Client: The target is the Escherichia coli chemotaxis protein CheW: MTGMTNVTKLASEPSGQEFLVFTLGDEEYGIDILKVQEIRGYDQVTRIANTPAFIKGVTNLRGVIVPIVDLRIKFSQVDVDYNDNTVVIVLNLGQRVVGIVVDGVSDVLSLTAEQIRPAPEFAVTLSTEYLTGLGALGDRMLILVNIEKLLNSEEMALLDSAASEVA

The starting minibinder is: GKKPYIRIFIMKGKAIKVPEIEDLSELEKYLKNFDKIVFIFENKNGKKGRLRLDNEKEYSEEEVLEIVEKAWKEFLKQ

Computed backbone of the complex, before any changes:
Amino acid sequence: MTGMTNVTKLASEPSGQEFLVFTLGDEEYGIDILKVQEIRGYDQVTRIANTPAFIKGVTNLRGVIVPIVDLRIKFSQVDVDYNDNTVVIVLNLGQRVVGIVVDGVSDVLSLTAEQIRPAPEFAVTLSTEYLTGLGALGDRMLILVNIEKLLNSEEMALLDSAASEVA
Amino acid sequence: GKKPYIRIFIMKGKAIKVPEIEDLSELEKYLKNFDKIVFIFENKNGKKGRLRLDNEKEYSEEEVLEIVEKAWKEFLKQ
């Protein structure tokens, strides 16, 4: 009845930070995996009239009305395509649950502090205030996003209205 | 207080599954074929722990369940 003594220890202080990696176009993005509730294929979305293009609508997730946001509109300006690889990442942000549409989910990665570089200041599609940094792992570069800050921004305030409209 | 819970991320190739399970015995059907599994534990006080299994070929189903159960029990003591 001897248990294995070399079991990986639970870390109350993590040796690295875990990220869910998703793709938008040719770029890889990382978000804190602790915010991820589930990952679903893109499917039925109930549209709500007179909402901005980035609010695709809502879906019913086990009795909870969840707004669905398409980040491809915010991060790239190419035509969006909905296919078998398109997924919805359902995020638990404490006070709200939001789904984000992405081109695909590609990995779960652990990054150390040394592998995370400060977000550079550049004027591109996403303000640096929503970036926590850039993750470097081998020849891959990940754009690390503070997804809670992004989705709680003034621009995203309509998410609560969209959820209330259907409920 | 919140109820303690375990959240599970199972990776095989480019596929990632996040199963909705209420009991660790339900893991058995996911354990035959994986590259990585990340477990996120949370206790009633909101404290979080992580367990990562990165080696799909070196664990039997029974070994994974034993590792997770032992880690979970140790985590709940905190």

Consultant: All structures and binding effects here are computed, not measured.

Client: Would you expect the first trial, R50K, E58N and E74K, to destabilise the complex?

Consultant: No, stability likely stays about the same, so the starting design stands. Binder Arg50 originally rests against target Pro14, while neither glutamate has a steady partner. The mutant's placement is uncertain, leaving its contacts unknown.

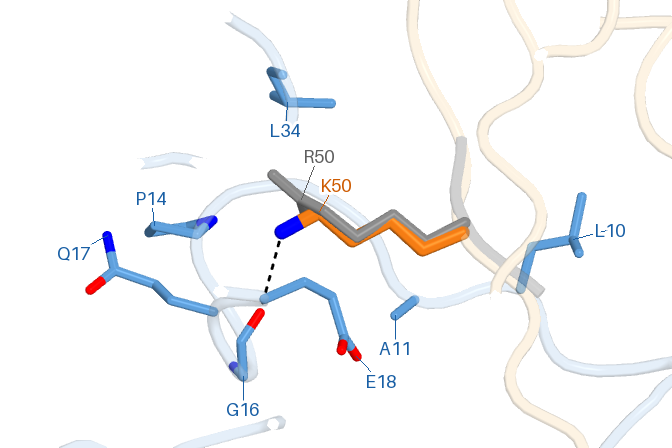
R50K near target Pro14 and Glu18, with the old side chain gray, the new one orange and target residues blue. Throughout, dashed lines are the polar contacts of just the one model drawn; the text goes by what most predictions agree on, which may be fewer bonds.

Client: Do Y5F, E58N, E62K and E74K favour binding or disfavour it?

Consultant: They strongly favour predicted binding and are carried forward. None steadily touches the target, so direct contacts don't explain it. The binder shifts: its Lys48 gains a hydrogen bond to target Leu34's backbone, and its Glu20 leaves target Glu38, perhaps easing repulsion.

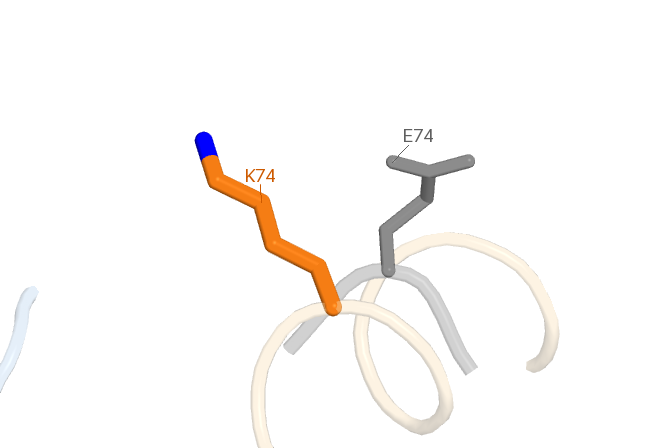
E74K, with no target residue close enough to draw.

Client: I'm worried K44E, K48P, D54E and Y59F might wreck binding. Should I be?

Consultant: Yes, binding is predicted to worsen greatly, with no reliable pose. Of these, only binder Lys48 had a steady contact. Proline cannot donate its hydrogen bond to target Leu34 and may distort the fourth strand.

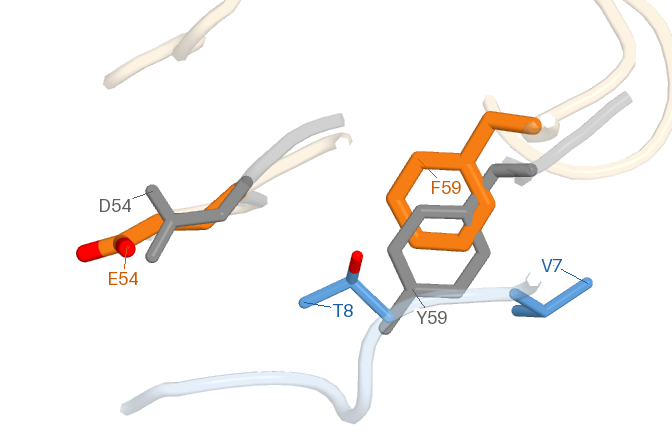
Y59F and D54E near target Val7 and Thr8, with the old binder overlaid on the new pose.

Client: Would K44E, K48H and R50K destabilise the complex?

Consultant: Yes, it is likely destabilised. Binder His48 touches target Leu34 without the hydrogen bond. Binder Lys50 keeps arginine's salt bridge to target Glu18 but loses its bond to Gly16's backbone. Binder Lys36 also loses its salt bridge to target Asp107.

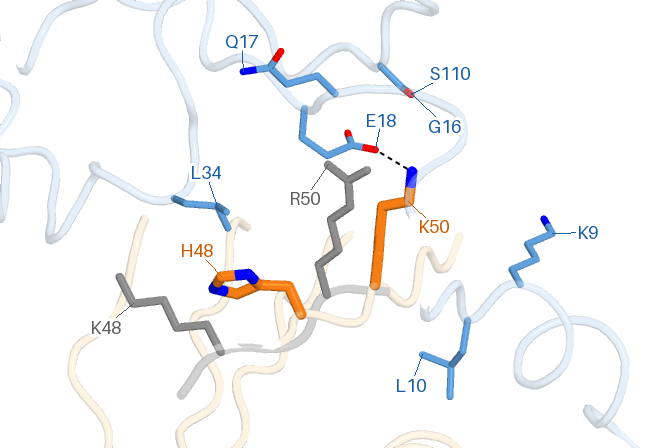
R50K and K48H near target Gly16, Glu18 and Leu34.

Client: Do F9I, F41V and G49W favour binding or disfavour it?

Consultant: They strongly disfavour it in the prediction, and the pose is unresolved. Binder Phe9, on the first strand, covered target Ile33 and Val36. Isoleucine may fit that hydrophobic patch poorly, though the other mutations could matter too.

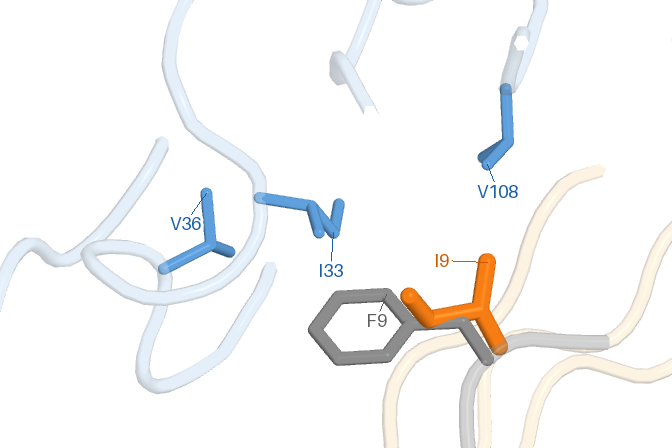
F9I near target Ile33, Val36 and Val108.

Client: Should I worry about F41I, R52Y and Q78S?

Consultant: Yes, expect much weaker binding, with no dependable pose. Binder Arg52, on the fourth strand, formed a salt bridge with target Glu18, which uncharged tyrosine cannot replace.

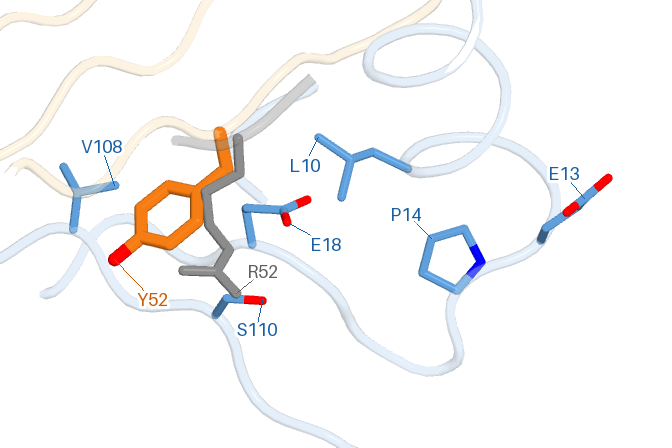
R52Y near target Glu18, Val108 and Ser110.

Client: Would L31V, K48H and R50K destabilise the complex?

Consultant: No, it is likely greatly stabilised, making this the best design so far. Binder His48 and Lys50 lie against target Leu34 and Glu18 without the former polar bonds, while binder Ile16 and Val18 gain packing on target Val108 and Glu38. The same pair fared worse alongside K44E, so binder Val31, a loop residue with no steady contact, may help indirectly.

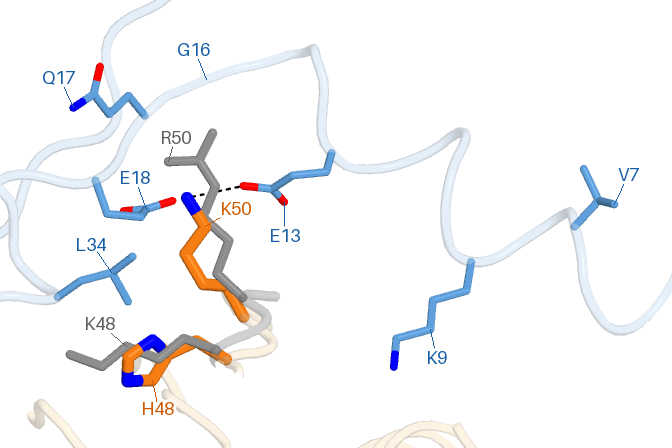
R50K and K48H near target Glu18 and Leu34.

Client: Do V18R, V38K and K50H favour binding or disfavour it?

Consultant: They likely disfavour it heavily, and no clear pose emerges. Binder Val18 sat against target Glu38 and Ile39, and binder Val38 and Lys50 against target Glu18. Despite those acidic neighbours, long positive side chains may not fit where the valines did.

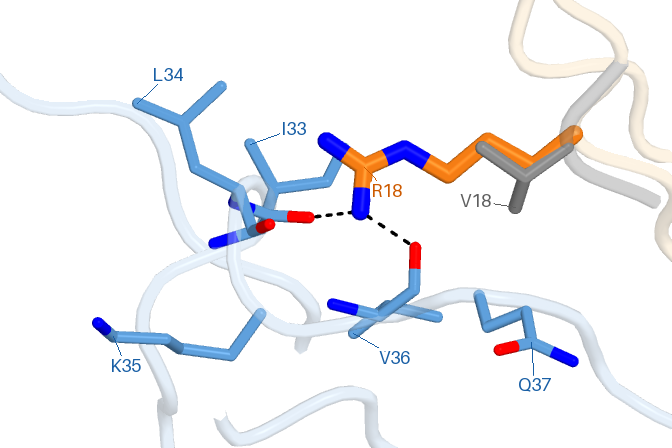
V18R near target Val36 and Gln37, with the old binder overlaid on the new pose.

Client: Might R7K, I16G and R52A wreck binding?

Consultant: Yes, predicted binding falls sharply, in a different pose. Binder Lys7 bonds to the backbone of target Leu34 and Val36 instead of Val36 and Gln37. Binder Gly16 trades packing on target Val105, Asp107 and Val108 for a backbone bond to Ile39, and binder Ala52 loses all of arginine's contacts.

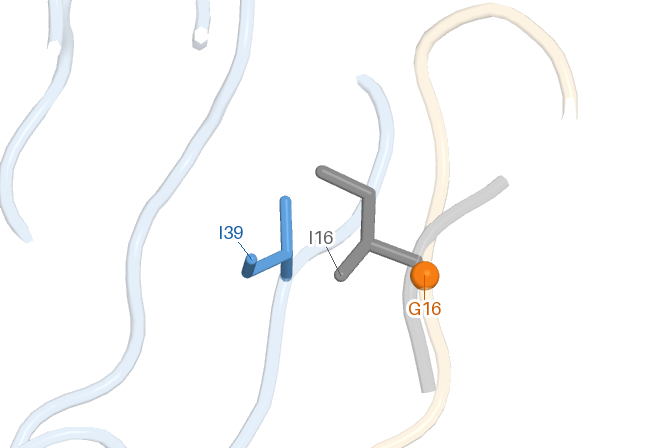
I16G near target Ile39, with the old binder overlaid on the new pose.

Client: Would you expect G1E, F34Y, H48P and R52V to destabilise the complex?

Consultant: Yes, likely severely, leaving the new contacts uncertain. Valine cannot reproduce binder Arg52's salt bridge or its hydrogen bond to target Val108's backbone. Proline may also disturb the strand where binder His48 met target Leu34.

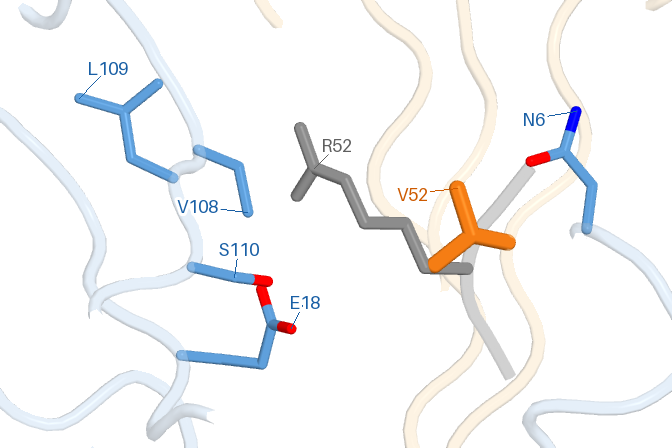
R52V near target Glu18, Val108 and Ser110.

Client: Do F9Y, K36I and R52L help or hinder binding?

Consultant: They are predicted to hinder it greatly, without a settled pose. Binder Lys36 and Arg52 supplied the charges pairing with target Asp107 and Glu18. Both go, and tyrosine adds a hydroxyl to a ring that faced hydrophobic residues.

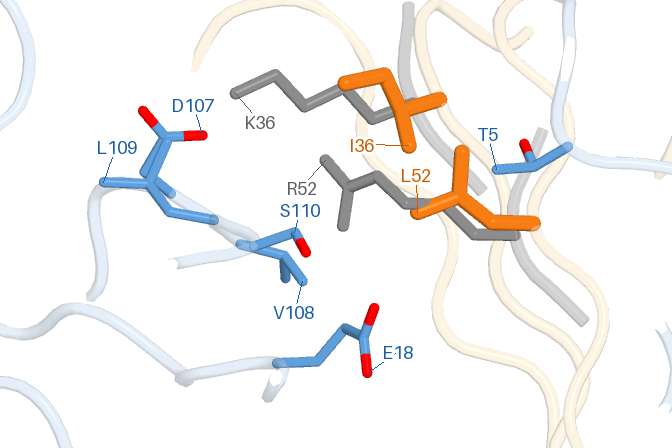
R52L and K36I near target Glu18 and Asp107.

Client: Should F9I, V18P, R52V and Q78D concern me?

Consultant: Yes, binding should be far weaker, and the binder cannot be placed reliably. It loses Phe9's ring and Arg52's charge, while proline may disrupt its second strand beside target Glu38 and Ile39.

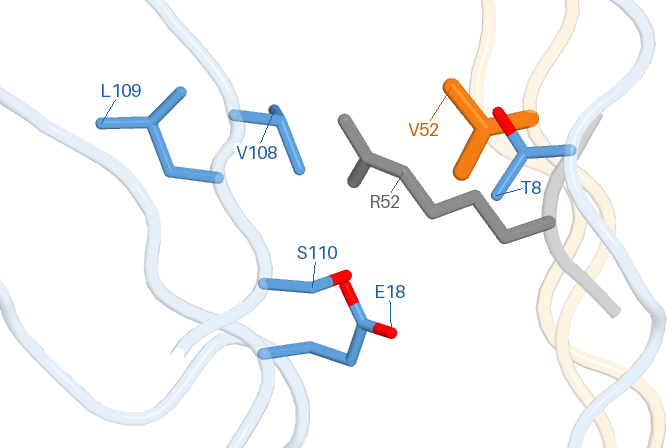
R52V near target Glu18 and Leu109.

Client: Would I16K, R52A and F75Y destabilise the complex?

Consultant: Yes, a large loss is predicted, with no trustworthy pose. Beyond removing binder Arg52, this puts a charge where binder Ile16 met target Val105 and Val108, which could be costly even with Asp107 nearby.

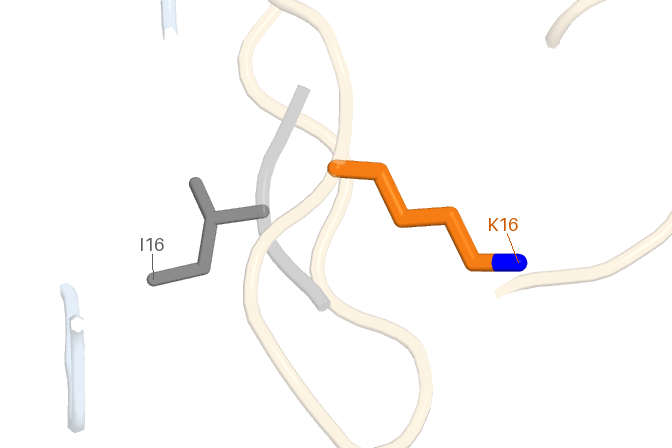
I16K, with the old binder overlaid on the new pose and no target residue close enough to draw.

Client: Do R7L, M11L, R52L and K74H favour binding or disfavour it?

Consultant: They strongly disfavour modelled binding, and the pose is unclear. Both binder arginines donated hydrogen bonds to the target's backbone, which leucine side chains cannot do. Binder Met11's fit against target Asp107 may change too.

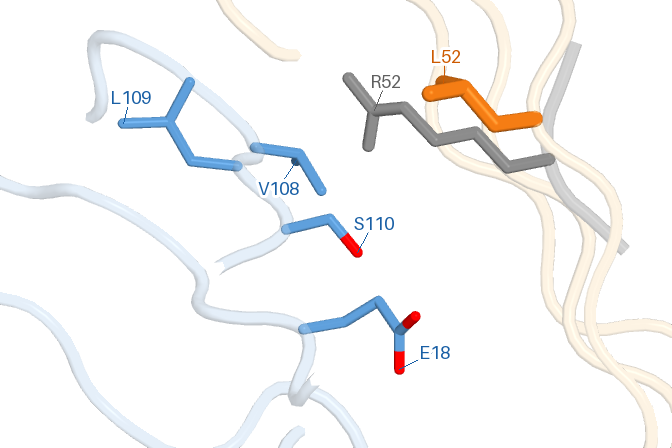
R52L near target Glu18 and Val108.

Client: I'm worried about K3P, K44E and D54E. Should I be?

Consultant: No, they are predicted to enhance binding slightly and are kept. These positions have no steady target contact before or after, so the cause is unclear. Binder Met11 takes over packing on target Val108 from binder Ile16 as the pose shifts.

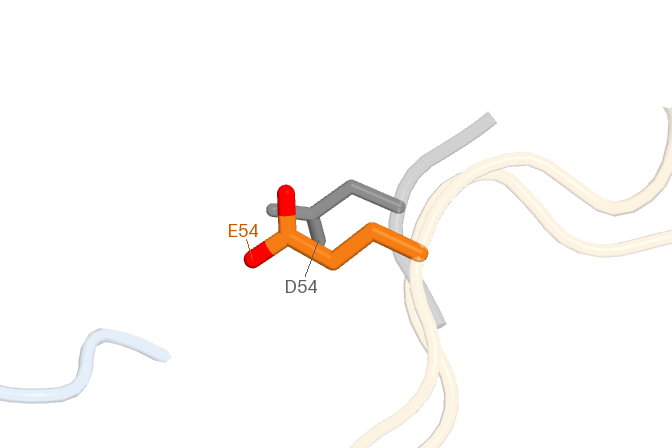
D54E, with no target residue close enough to draw.

Client: Would F5Y, D35K, L51I and N58D destabilise the complex?

Consultant: No, stability likely stays about the same, and the best design so far stands. None of these positions had a steady partner, and binder Ile51 and Asp58 now only graze target Glu13 and Val7.

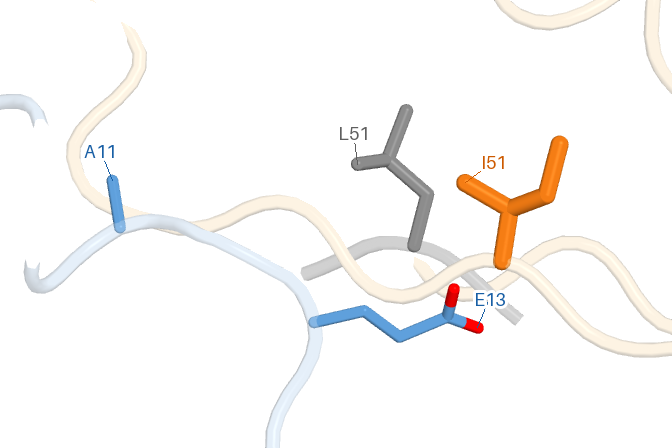
L51I near target Ala11 and Glu13.

Client: Do F9L, L51I and R52H favour binding or disfavour it?

Consultant: They likely disfavour it greatly. Binder Leu9 keeps target Ile33 but loses Val36, while binder Ile51 reaches target Val7. Binder His52 hydrogen-bonds to target Glu18 and Ser110, perhaps a poor substitute for arginine's salt bridge and bond to Val108.

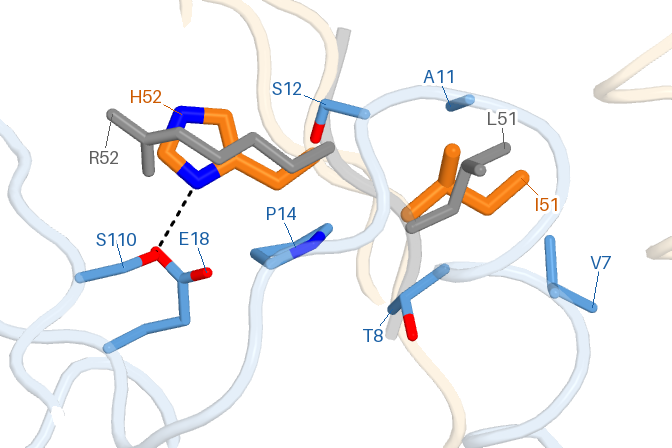
R52H and L51I near target Val7, Glu18 and Ser110.

Client: Could K50A, R52V and Y59F wreck binding?

Consultant: Yes, binding is predicted to worsen greatly. Binder Lys50's bond to target Gly16 disappears, as do binder Arg52's contacts. Their replacements make backbone bonds to target Ala11 and Lys9, and binder Phe59 meets target Asn6, apparently without compensating.

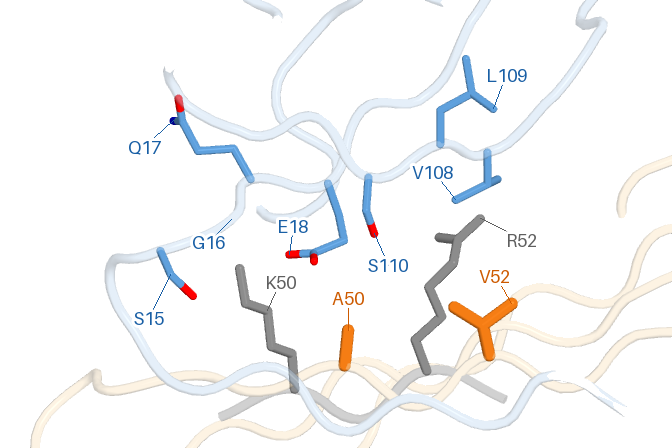
K50A and R52V near target Gly16, Glu18 and Val108.

Client: Would you expect M11I, I16M, V18N and E63I to destabilise the complex?

Consultant: Yes, it is likely destabilised. Binder Ile11 keeps methionine's partners, and binder Met16 trades target Ile39 for Leu20 and Asp107. Binder Asn18 adds a bond to target Ile39's backbone, and binder Ile63 reaches target Met4. However, binder Val38 and Lys50 lose target Glu18 and Gly16, which may outweigh those gains.

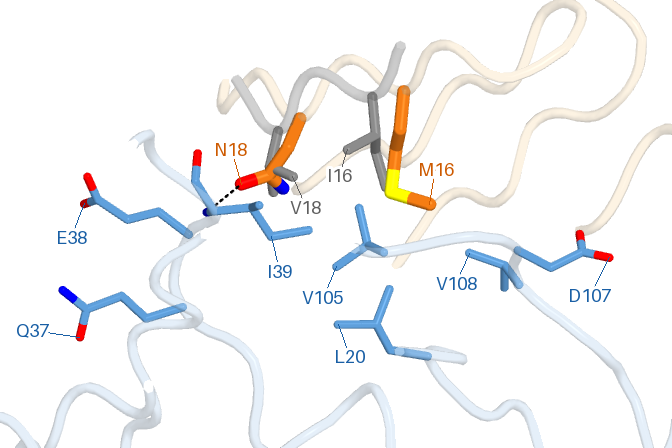
I16M and V18N near target Leu20, Glu38 and Ile39.

Client: Which design is best overall?

Consultant: The one carrying K3P, Y5F, L31V, K44E, K48H, R50K, D54E, E58N, E62K and E74K. It has a confidently modelled interface and far better predicted binding than the start: GKPPFIRIFIMKGKAIKVPEIEDLSELEKYVKNFDKIVFIFENENGKHGKLRLENEKNYSEKEVLEIVEKAWKKFLKQ

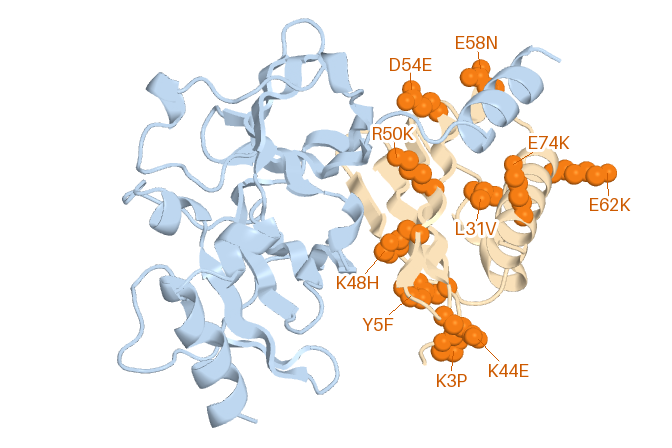
The final complex, with the target pale blue, the binder pale orange and side chains that differ from the start as orange spheres.

Client: What does this target want from a binder?

Consultant: The predictions favour strands that combine hydrophobic packing with well-placed positive side chains. The strongest case is binder Arg52, which pairs with target Glu18 and bonds to Val108's backbone. Every trial replacing it fares far worse, though none changes it alone. Binder Lys36 pairs with target Asp107, while binder Arg7 and Lys50 donate hydrogen bonds to the target's backbone.

For packing, they favour aromatic binder Phe9 over target Ile33 and Val36, and hydrophobic binder Met11, Ile16 and Val18 along target Ile39, Val105 and Val108. Binder Ile40 and His48 cover target Leu34, and binder Ile67 meets target Met4 and Val7.

They disfavour combinations that put proline in contacting strands, charge the packing positions or remove the salt bridges. Positions away from the interface are worth varying, since every predicted improvement includes such a mutation.